The binder covers a surface of the target, a tautomerase, formed by an exposed β-strand edge, the helix beside it and the largely hydrophobic groove between them. Loops at one end add a patch rich in aromatic side chains.

Target sequence: MPIVRVELWPGRPQESKEKLAKAITDAMVENIGCPAQAVTVLFDEVPKENWAIGGELCCNLFRDIK

Starting minibinder, 87 residues: DDDDDVEIRIVIPEIPDDDDDDGETYYLITATARYKGKKVKATAKTKNDGDDTLIVAVALVLAVLLLKLLKQPDGDDEVEIKILIKN

Backbone model:
């Protein structure tokens, strides 16, 4: 069964995640032909202080973002 | 049986846009897929313009990723495709 893990920062409304999951599921159905109910989408919300890029925490890199 | 078919990881950090100096951001969307020993990667950049733009960009990156995954004949090592999407 296809599994899509989406890693993002917290704070998005549930409605946005619902739309994203549907768009991802539709893309999986259309491109690999699986039934929509076979697609699993997991949202891993990782706080910016737990997420580092190039050795710098995202809370420092993106101080103007949510 | 036929394993899990496709395992996809999509990473969506928001990054400051150097072109706009007022603190606007963009999404750098990185999607990787692993399927039957094949690994493919696709990257897209889109302006943080709202959720609808993000959703379209993710769907596009995923479609490109899956087309590459399915059309790749050898199942070689990771293949990186970079797609820059500007609004």
């Amino acid at each position: 069964m296809p599994i899509v893990r989406v890693e993002l920062w917290p704070g998005r409304p549930q409605e946005s995640k619902e739309k994203l999951a549907k768009a991802i599921t539709d893309a999986m159905v259309e491109n690999i032909g699986c039934p929509a109910q076979a697609v699993t989408v997991l949202f891993d919300e990782v706080p910016k202080e737990n997420w580092a890029i190039g050795g710098e925490l995202c809370c420092n890199l993106f101080r103007d973002i949510k | 049986d036929d394993d899990d078919d496709v395992e996809i990881r999509i990473v969506i950090p928001e990054i400051p846009d150097d072109d706009d100096d007022d603190g606007e951001t963009y999404y750098l969307i990185t999607a990787t897929a692993r399927y039957k020993g094949k690994k493919v990667k696709a990257t897209a950049k889109t302006k943080n313009d709202g959720d609808d733009t993000l959703i379209v960009a993710v769907a596009l990156v995923l479609a490109v990723l899956l087309l590459k995954l399915l059309k790749q004949p050898d199942g070689d090592d990771e293949v990186e495709i970079k797609i820059l999407i500007k609004n």

All structures and binding effects described here are computed, not measured.

The binder's first strand pairs with the target's edge through backbone hydrogen bonds, while its helix lies against the target's helix. Each mutant is made from the baseline, the best design so far, and compared with it. Substitutions always refer to the binder.

Modeling suggests that, upon I8S/T25A/D51T, the binder loses much of its affinity. Originally, I8 rests against target V4 and M28, T25 grazes target I65, and D51 forms a salt bridge with target R12 and a hydrogen bond to S16. The mutant cannot be placed reliably, so lost packing and lost charge are both only possible causes.

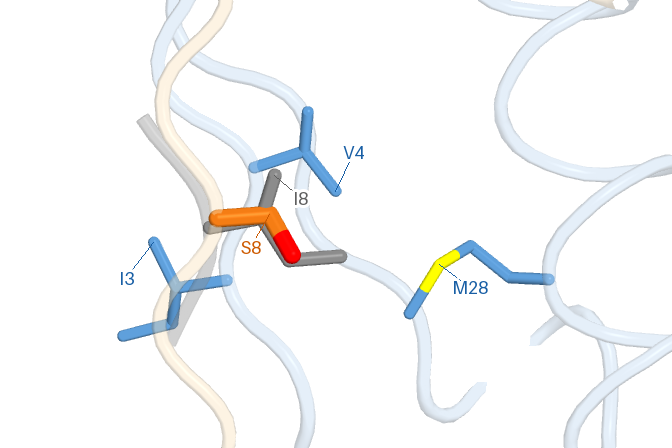
I8S beside target I3, V4 and M28, with the old side chain gray, the new one orange and target residues blue. Only one of the repeated predictions is pictured each time, with dashes for its possible hydrogen bonds; the text follows the consensus of the predictions, so the two can differ.

For R9L/I10K, the predicted effect is unfavorable for binding. Leucine cannot reproduce the salt bridge from R9 to target E7, and lysine brings a charge to where I10 meets target V4 and V6. Either could explain why no dependable pose emerges.

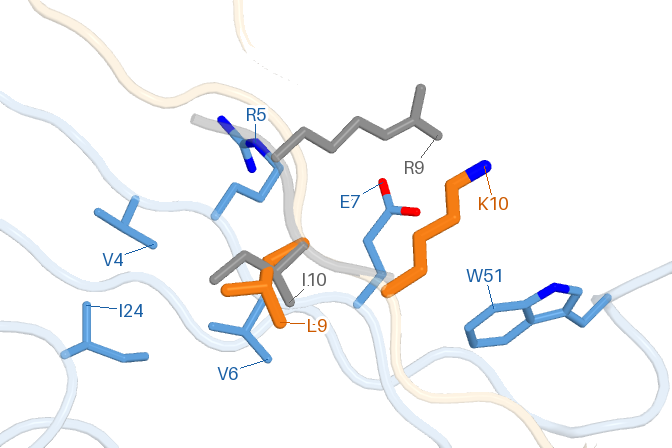
R9L/I10K with target V4, R5, V6, E7, I24 and W51.

E7W/I12Y/A63Q versus the baseline: predicted to be equivalent, and not kept. W7 makes no lasting contact, and Q63 only brushes target N31. Position 12 gives up its packing with target V6 and its backbone bond to target E7 for a light touch on W9. The contacts do not explain why this costs so little.

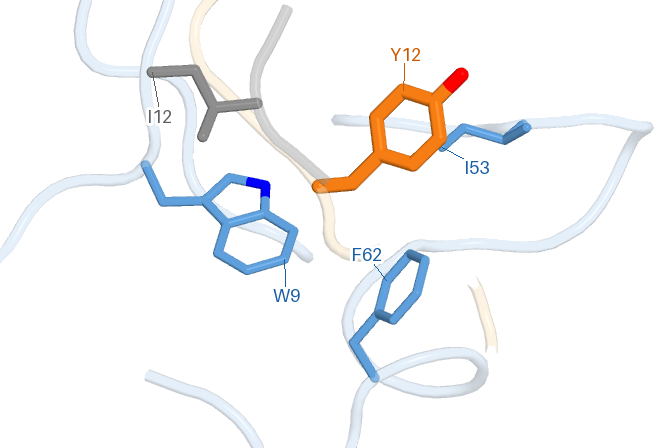
I12Y near target W9, I53 and F62, with the old binder superimposed on the new pose.

Upon I10D/L70W, the modeled binder loses affinity. I10 had contacted target V4 and V6, and L70 target I32, but the mutant has no trustworthy pose. Burying a carboxylate is probably costly, though the bulky tryptophan may contribute.

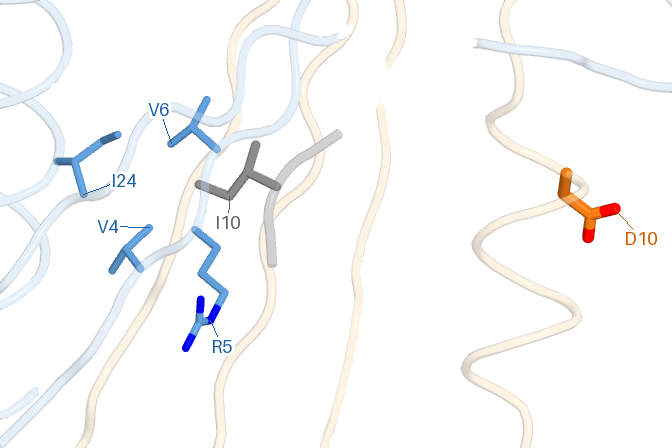
I10D near target V4, R5, V6 and I24, with the mutant superimposed on the earlier pose.

The computed effect of P13L/N48R is strongly favorable, and this mutant becomes the baseline. L13 keeps proline's contact with target W9 and adds W51, while R48 reaches target K66 from a previously unengaged loop position. Leucine plausibly suits both the strand and the aromatic patch better, but neither substitution is tested alone.

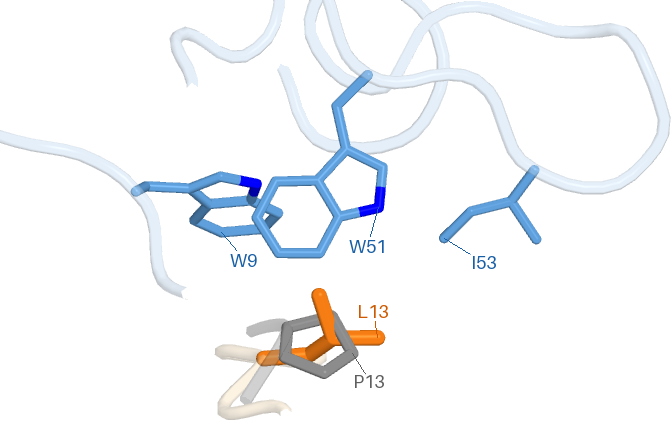
P13L with target W9, W51 and I53.

Against the baseline, D3Y/V6I/Y35S is predicted to bind more strongly, and all three are carried forward. Where D3 had no stable partner, Y3 lies against target P2, I32, C34 and P35. I6 keeps its backbone bond to target I3 and adds packing with I32, while binder D4 now hydrogen-bonds to target M1. S35 stays out of contact, so the gain probably comes from anchoring the binder's N-terminal loop.

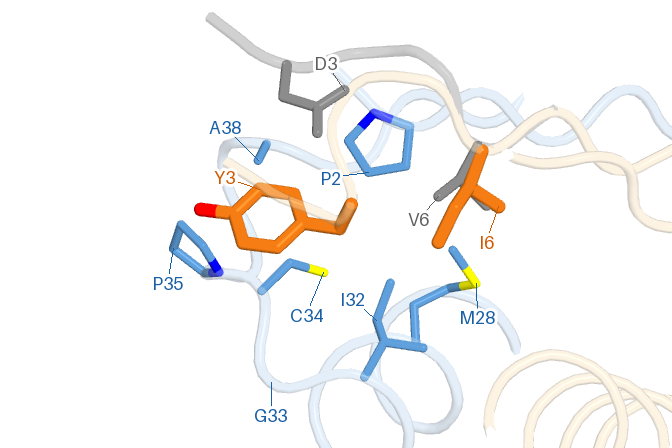
V6I and D3Y with target residues including P2, I32, C34 and P35.

Modeling suggests that, upon A59V, the binder retains its affinity. Alanine skims target A27, whereas valine packs against target A23. The new contact brings no clear benefit, and alanine stays.

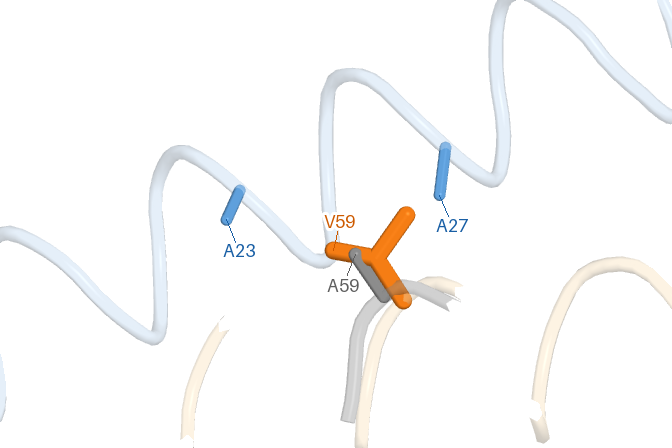
A59V with target A23 and A27.

For P16A/L62Y, the expected effect on binding is unfavorable. P16 sits against target F62 and I65, but alanine hardly reaches I65. L62 nestles among target I24, A27 and M28, whereas tyrosine holds no steady contact, perhaps because it is too large. Binder D51 also loses its hydrogen bond to target S16.

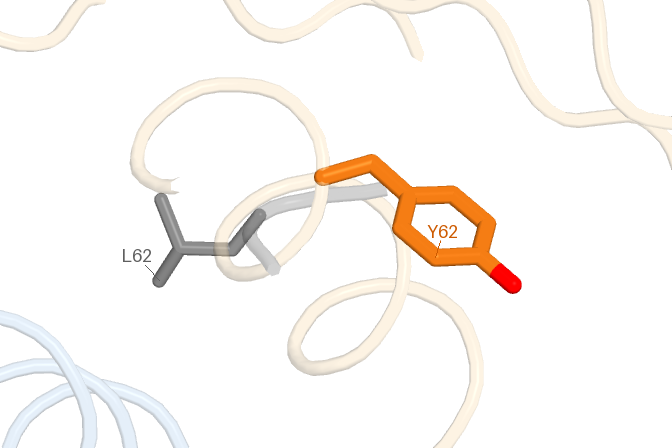
L62Y, with the old binder superimposed on the new pose and no target residue close enough to draw.

L13V/I15M/A63N versus the baseline: equivalent in the model, and not adopted. V13 still touches target W9 and W51, and M15 still touches target F62, suggesting some freedom among hydrophobic side chains. N63 gains a hydrogen bond to target N31, while binder I12 and L62 lose contact with target V6 and M28, respectively.

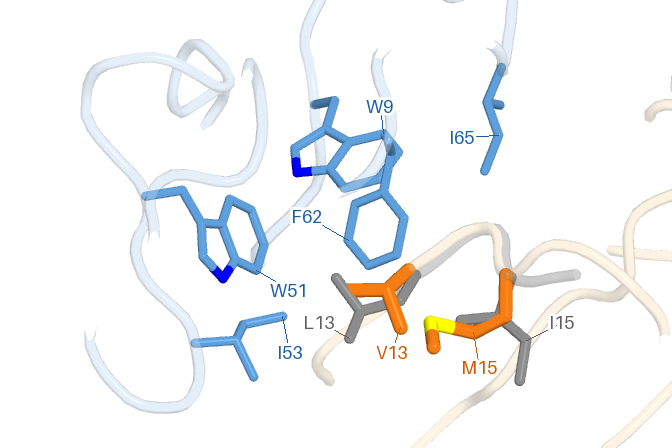
L13V and I15M with target W9, W51, I53, F62 and I65.

Upon I8Y/I12W, the binder is predicted to lose a great deal of affinity. Y8 preserves the old contacts, and W12 adds target L8, R12 and L20. However, the binder's N-terminal loop loses contacts with target M1, I32 and P35, and binder R9 approaches the like-charged target R5. The larger rings may disturb the fit elsewhere, so extra local contact need not help.

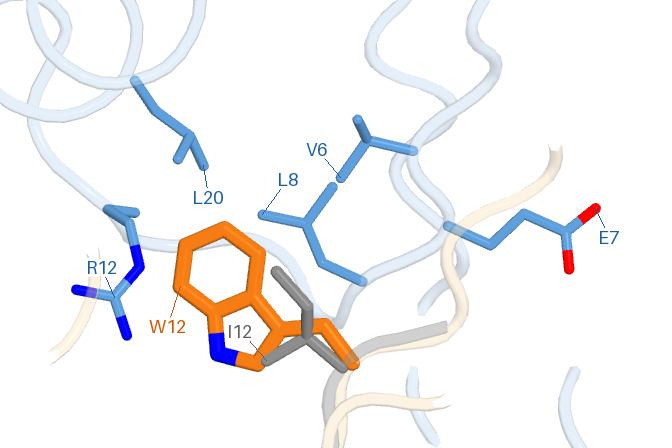
I12W with target V6, E7, L8, R12 and L20.

The computed effect of I12F is unfavorable for binding. Phenylalanine keeps the backbone bond to target E7 but trades V6 for L8 and R12, and contacts elsewhere with target W9, M28 and I65 disappear. The ring may shift the binder, although size alone is no full explanation, since tyrosine was tolerated here alongside other substitutions.

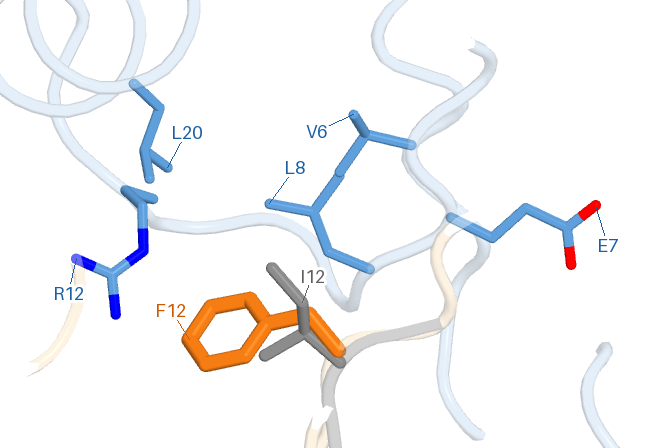
I12F with target V6, E7, L8, R12 and L20.

Against the baseline, A63Q/L66I is predicted to bind about equally and is not kept. Like leucine, I66 contacts target M28, N31 and I32. Q63 packs more fully against target N31, possibly offset by packing lost elsewhere on target S16, M28 and I32.

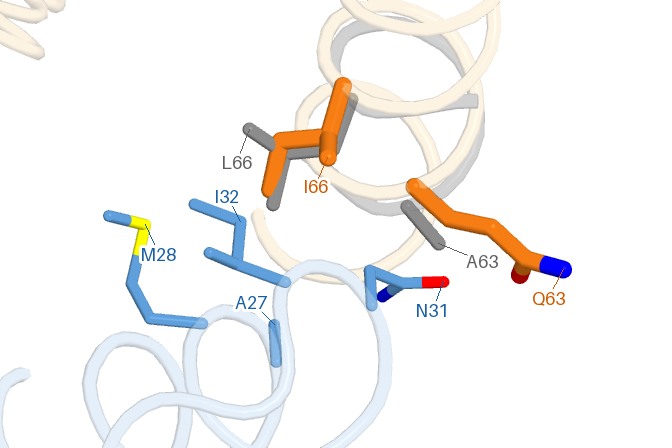
A63Q/L66I with target A27, M28, N31 and I32.

Modeling suggests that, upon L66Q, the binder loses affinity. Glutamine still meets target N31 and I32 but no longer M28. Together with the tolerated isoleucine, this implies that position 66 needs a hydrophobic side chain reaching the methionine.

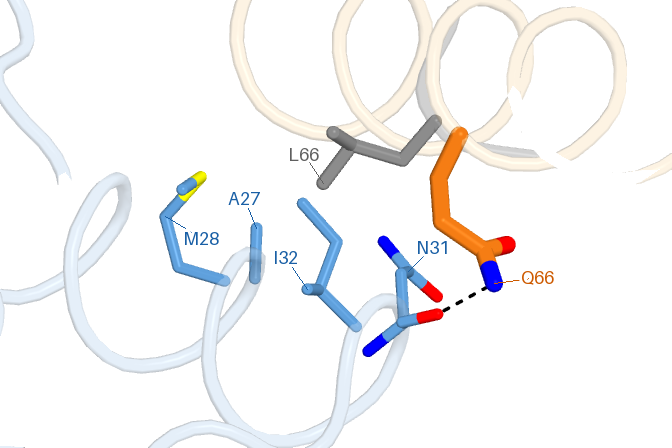
L66Q with target A27, M28, N31 and I32.

For T25V, the predicted effect is favorable, making this mutant the baseline. Both side chains lie against target I65. Valine has nearly the shape of threonine, with a methyl replacing the hydroxyl, so the gain likely reflects a better chemical match to a nonpolar partner.

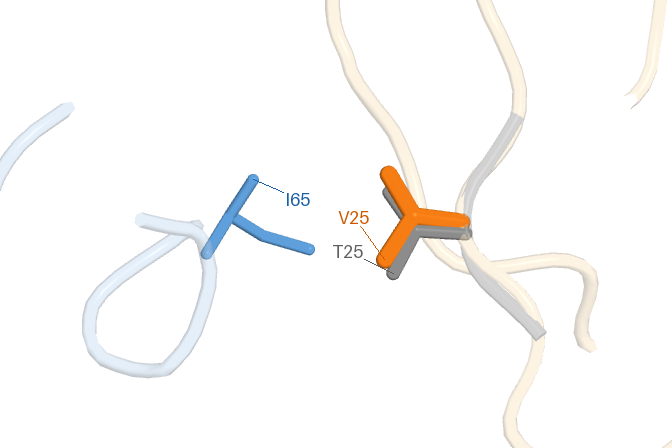
T25V with target I65.

I8D/L66G/L70Q versus the baseline: predicted to be far weaker. The original side chains together cover target V4, M28, N31 and I32, and the mutant yields no reliable pose. Adding a charge, deleting a side chain and introducing an amide presumably dismantles this mostly hydrophobic cluster.

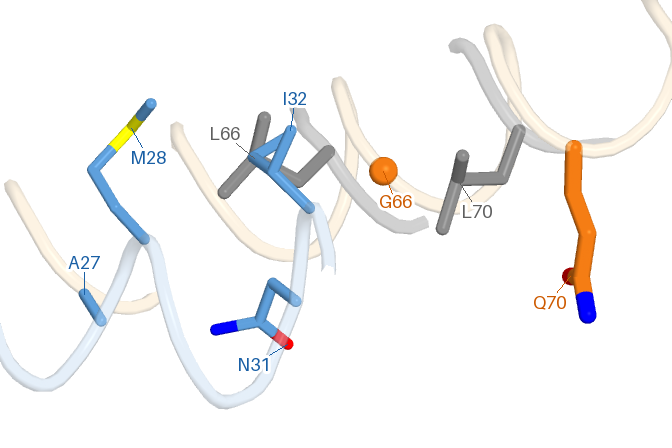
L66G and L70Q with target A27, M28, N31 and I32.

Upon D1S, the modeled binder retains its affinity. Neither residue engages the target consistently, so this terminal side chain seems unimportant, and the baseline stands.

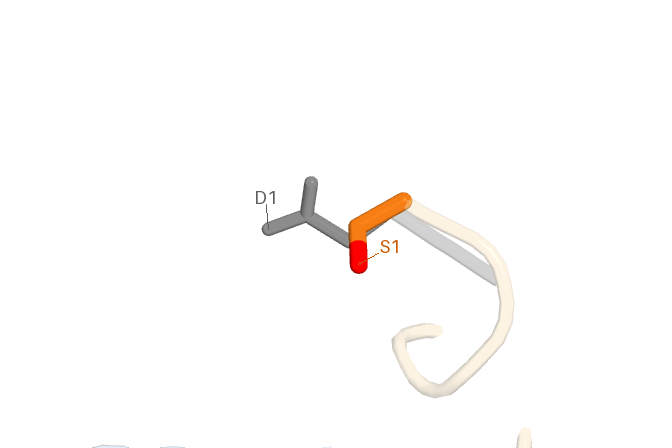
D1S, with no target residue near enough to show.

The computed effect of V64A is neutral for binding, and valine stays. Although position 64 belongs to the binder's helix, neither side chain makes lasting contact with the target.

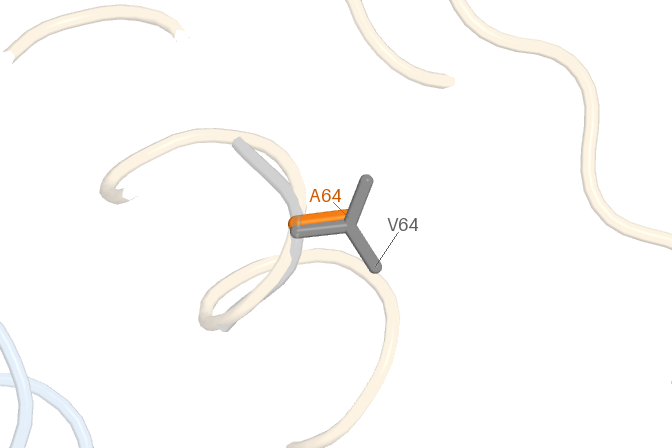
V64A, with no target residue near enough to show.

A59V, tried on the current baseline, is predicted to be equivalent. Valine again exchanges a glancing contact with target A27 for packing on A23, and again is not adopted.

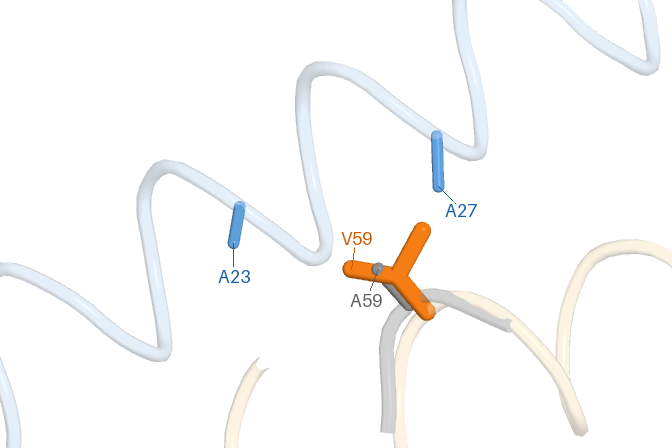
A59V beside target A23 and A27.

Modeling suggests that, upon Y3N/V25T/I55L, the binder loses affinity. N3 gives up tyrosine's contacts with target P2, I32, C34 and P35, and T25 disengages from target I65. L55 keeps target K19 and L20 and adds A23. The losses at positions 3 and 25 are the likelier causes, though leucine's own effect is not isolated.

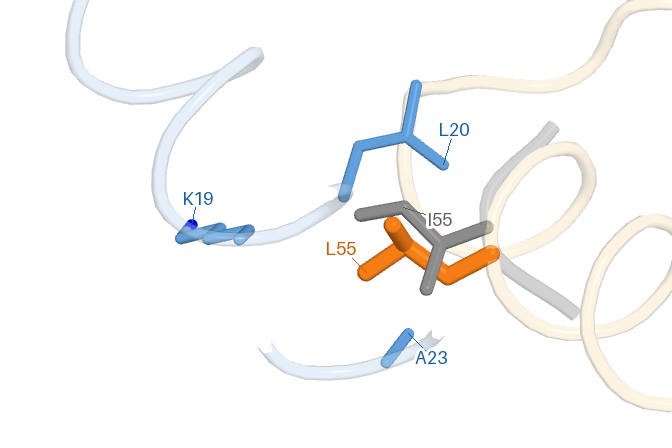
I55L with target K19, L20 and A23.

The best design overall carries D3Y/V6I/P13L/T25V/Y35S/N48R. It is predicted to bind far better than the start, with a confidently modeled interface.

Final sequence: DDYDDIEIRIVILEIPDDDDDDGEVYYLITATARSKGKKVKATAKTKRDGDDTLIVAVALVLAVLLLKLLKQPDGDDEVEIKILIKN

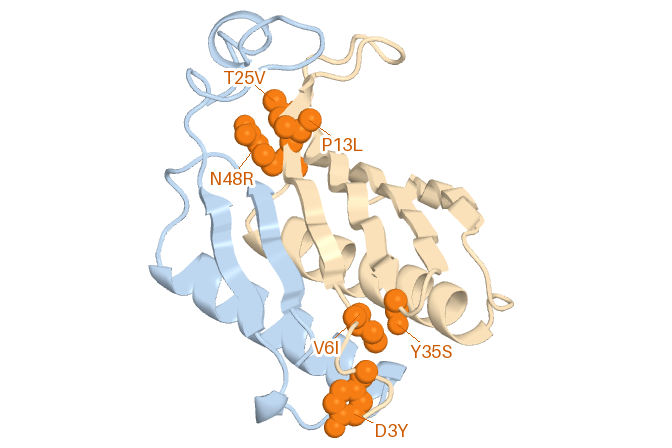
The final complex, with the target pale blue, the binder pale orange and side chains that differ from the start as orange spheres.

For this target, the predictions favor a binder strand that pairs with the exposed edge and presents isoleucines at 8, 10 and 12 to target V4, V6 and M28. Beside it, aliphatic side chains at binder positions 55, 58, 62, 66 and 70 cover the target's helix. Binder R9 and D51 supply salt bridges to target E7 and R12, though neither is tested alone.

At the margins, the predictions favor valine at binder position 25 against target I65. With less certain individual credit, they also favor a hydrophobic residue at 13 against target W9 and W51, tyrosine at 3 and isoleucine at 6 near target I32, and arginine at 48, which in the final model hydrogen-bonds to the backbone of target K66. Binder positions 1, 59, 63 and 64 tolerate the substitutions tried. The poorer mutants suggest avoiding polar or charged side chains at 8, 10 and 66, and treating aromatic rings at 8, 12 and 62 with caution.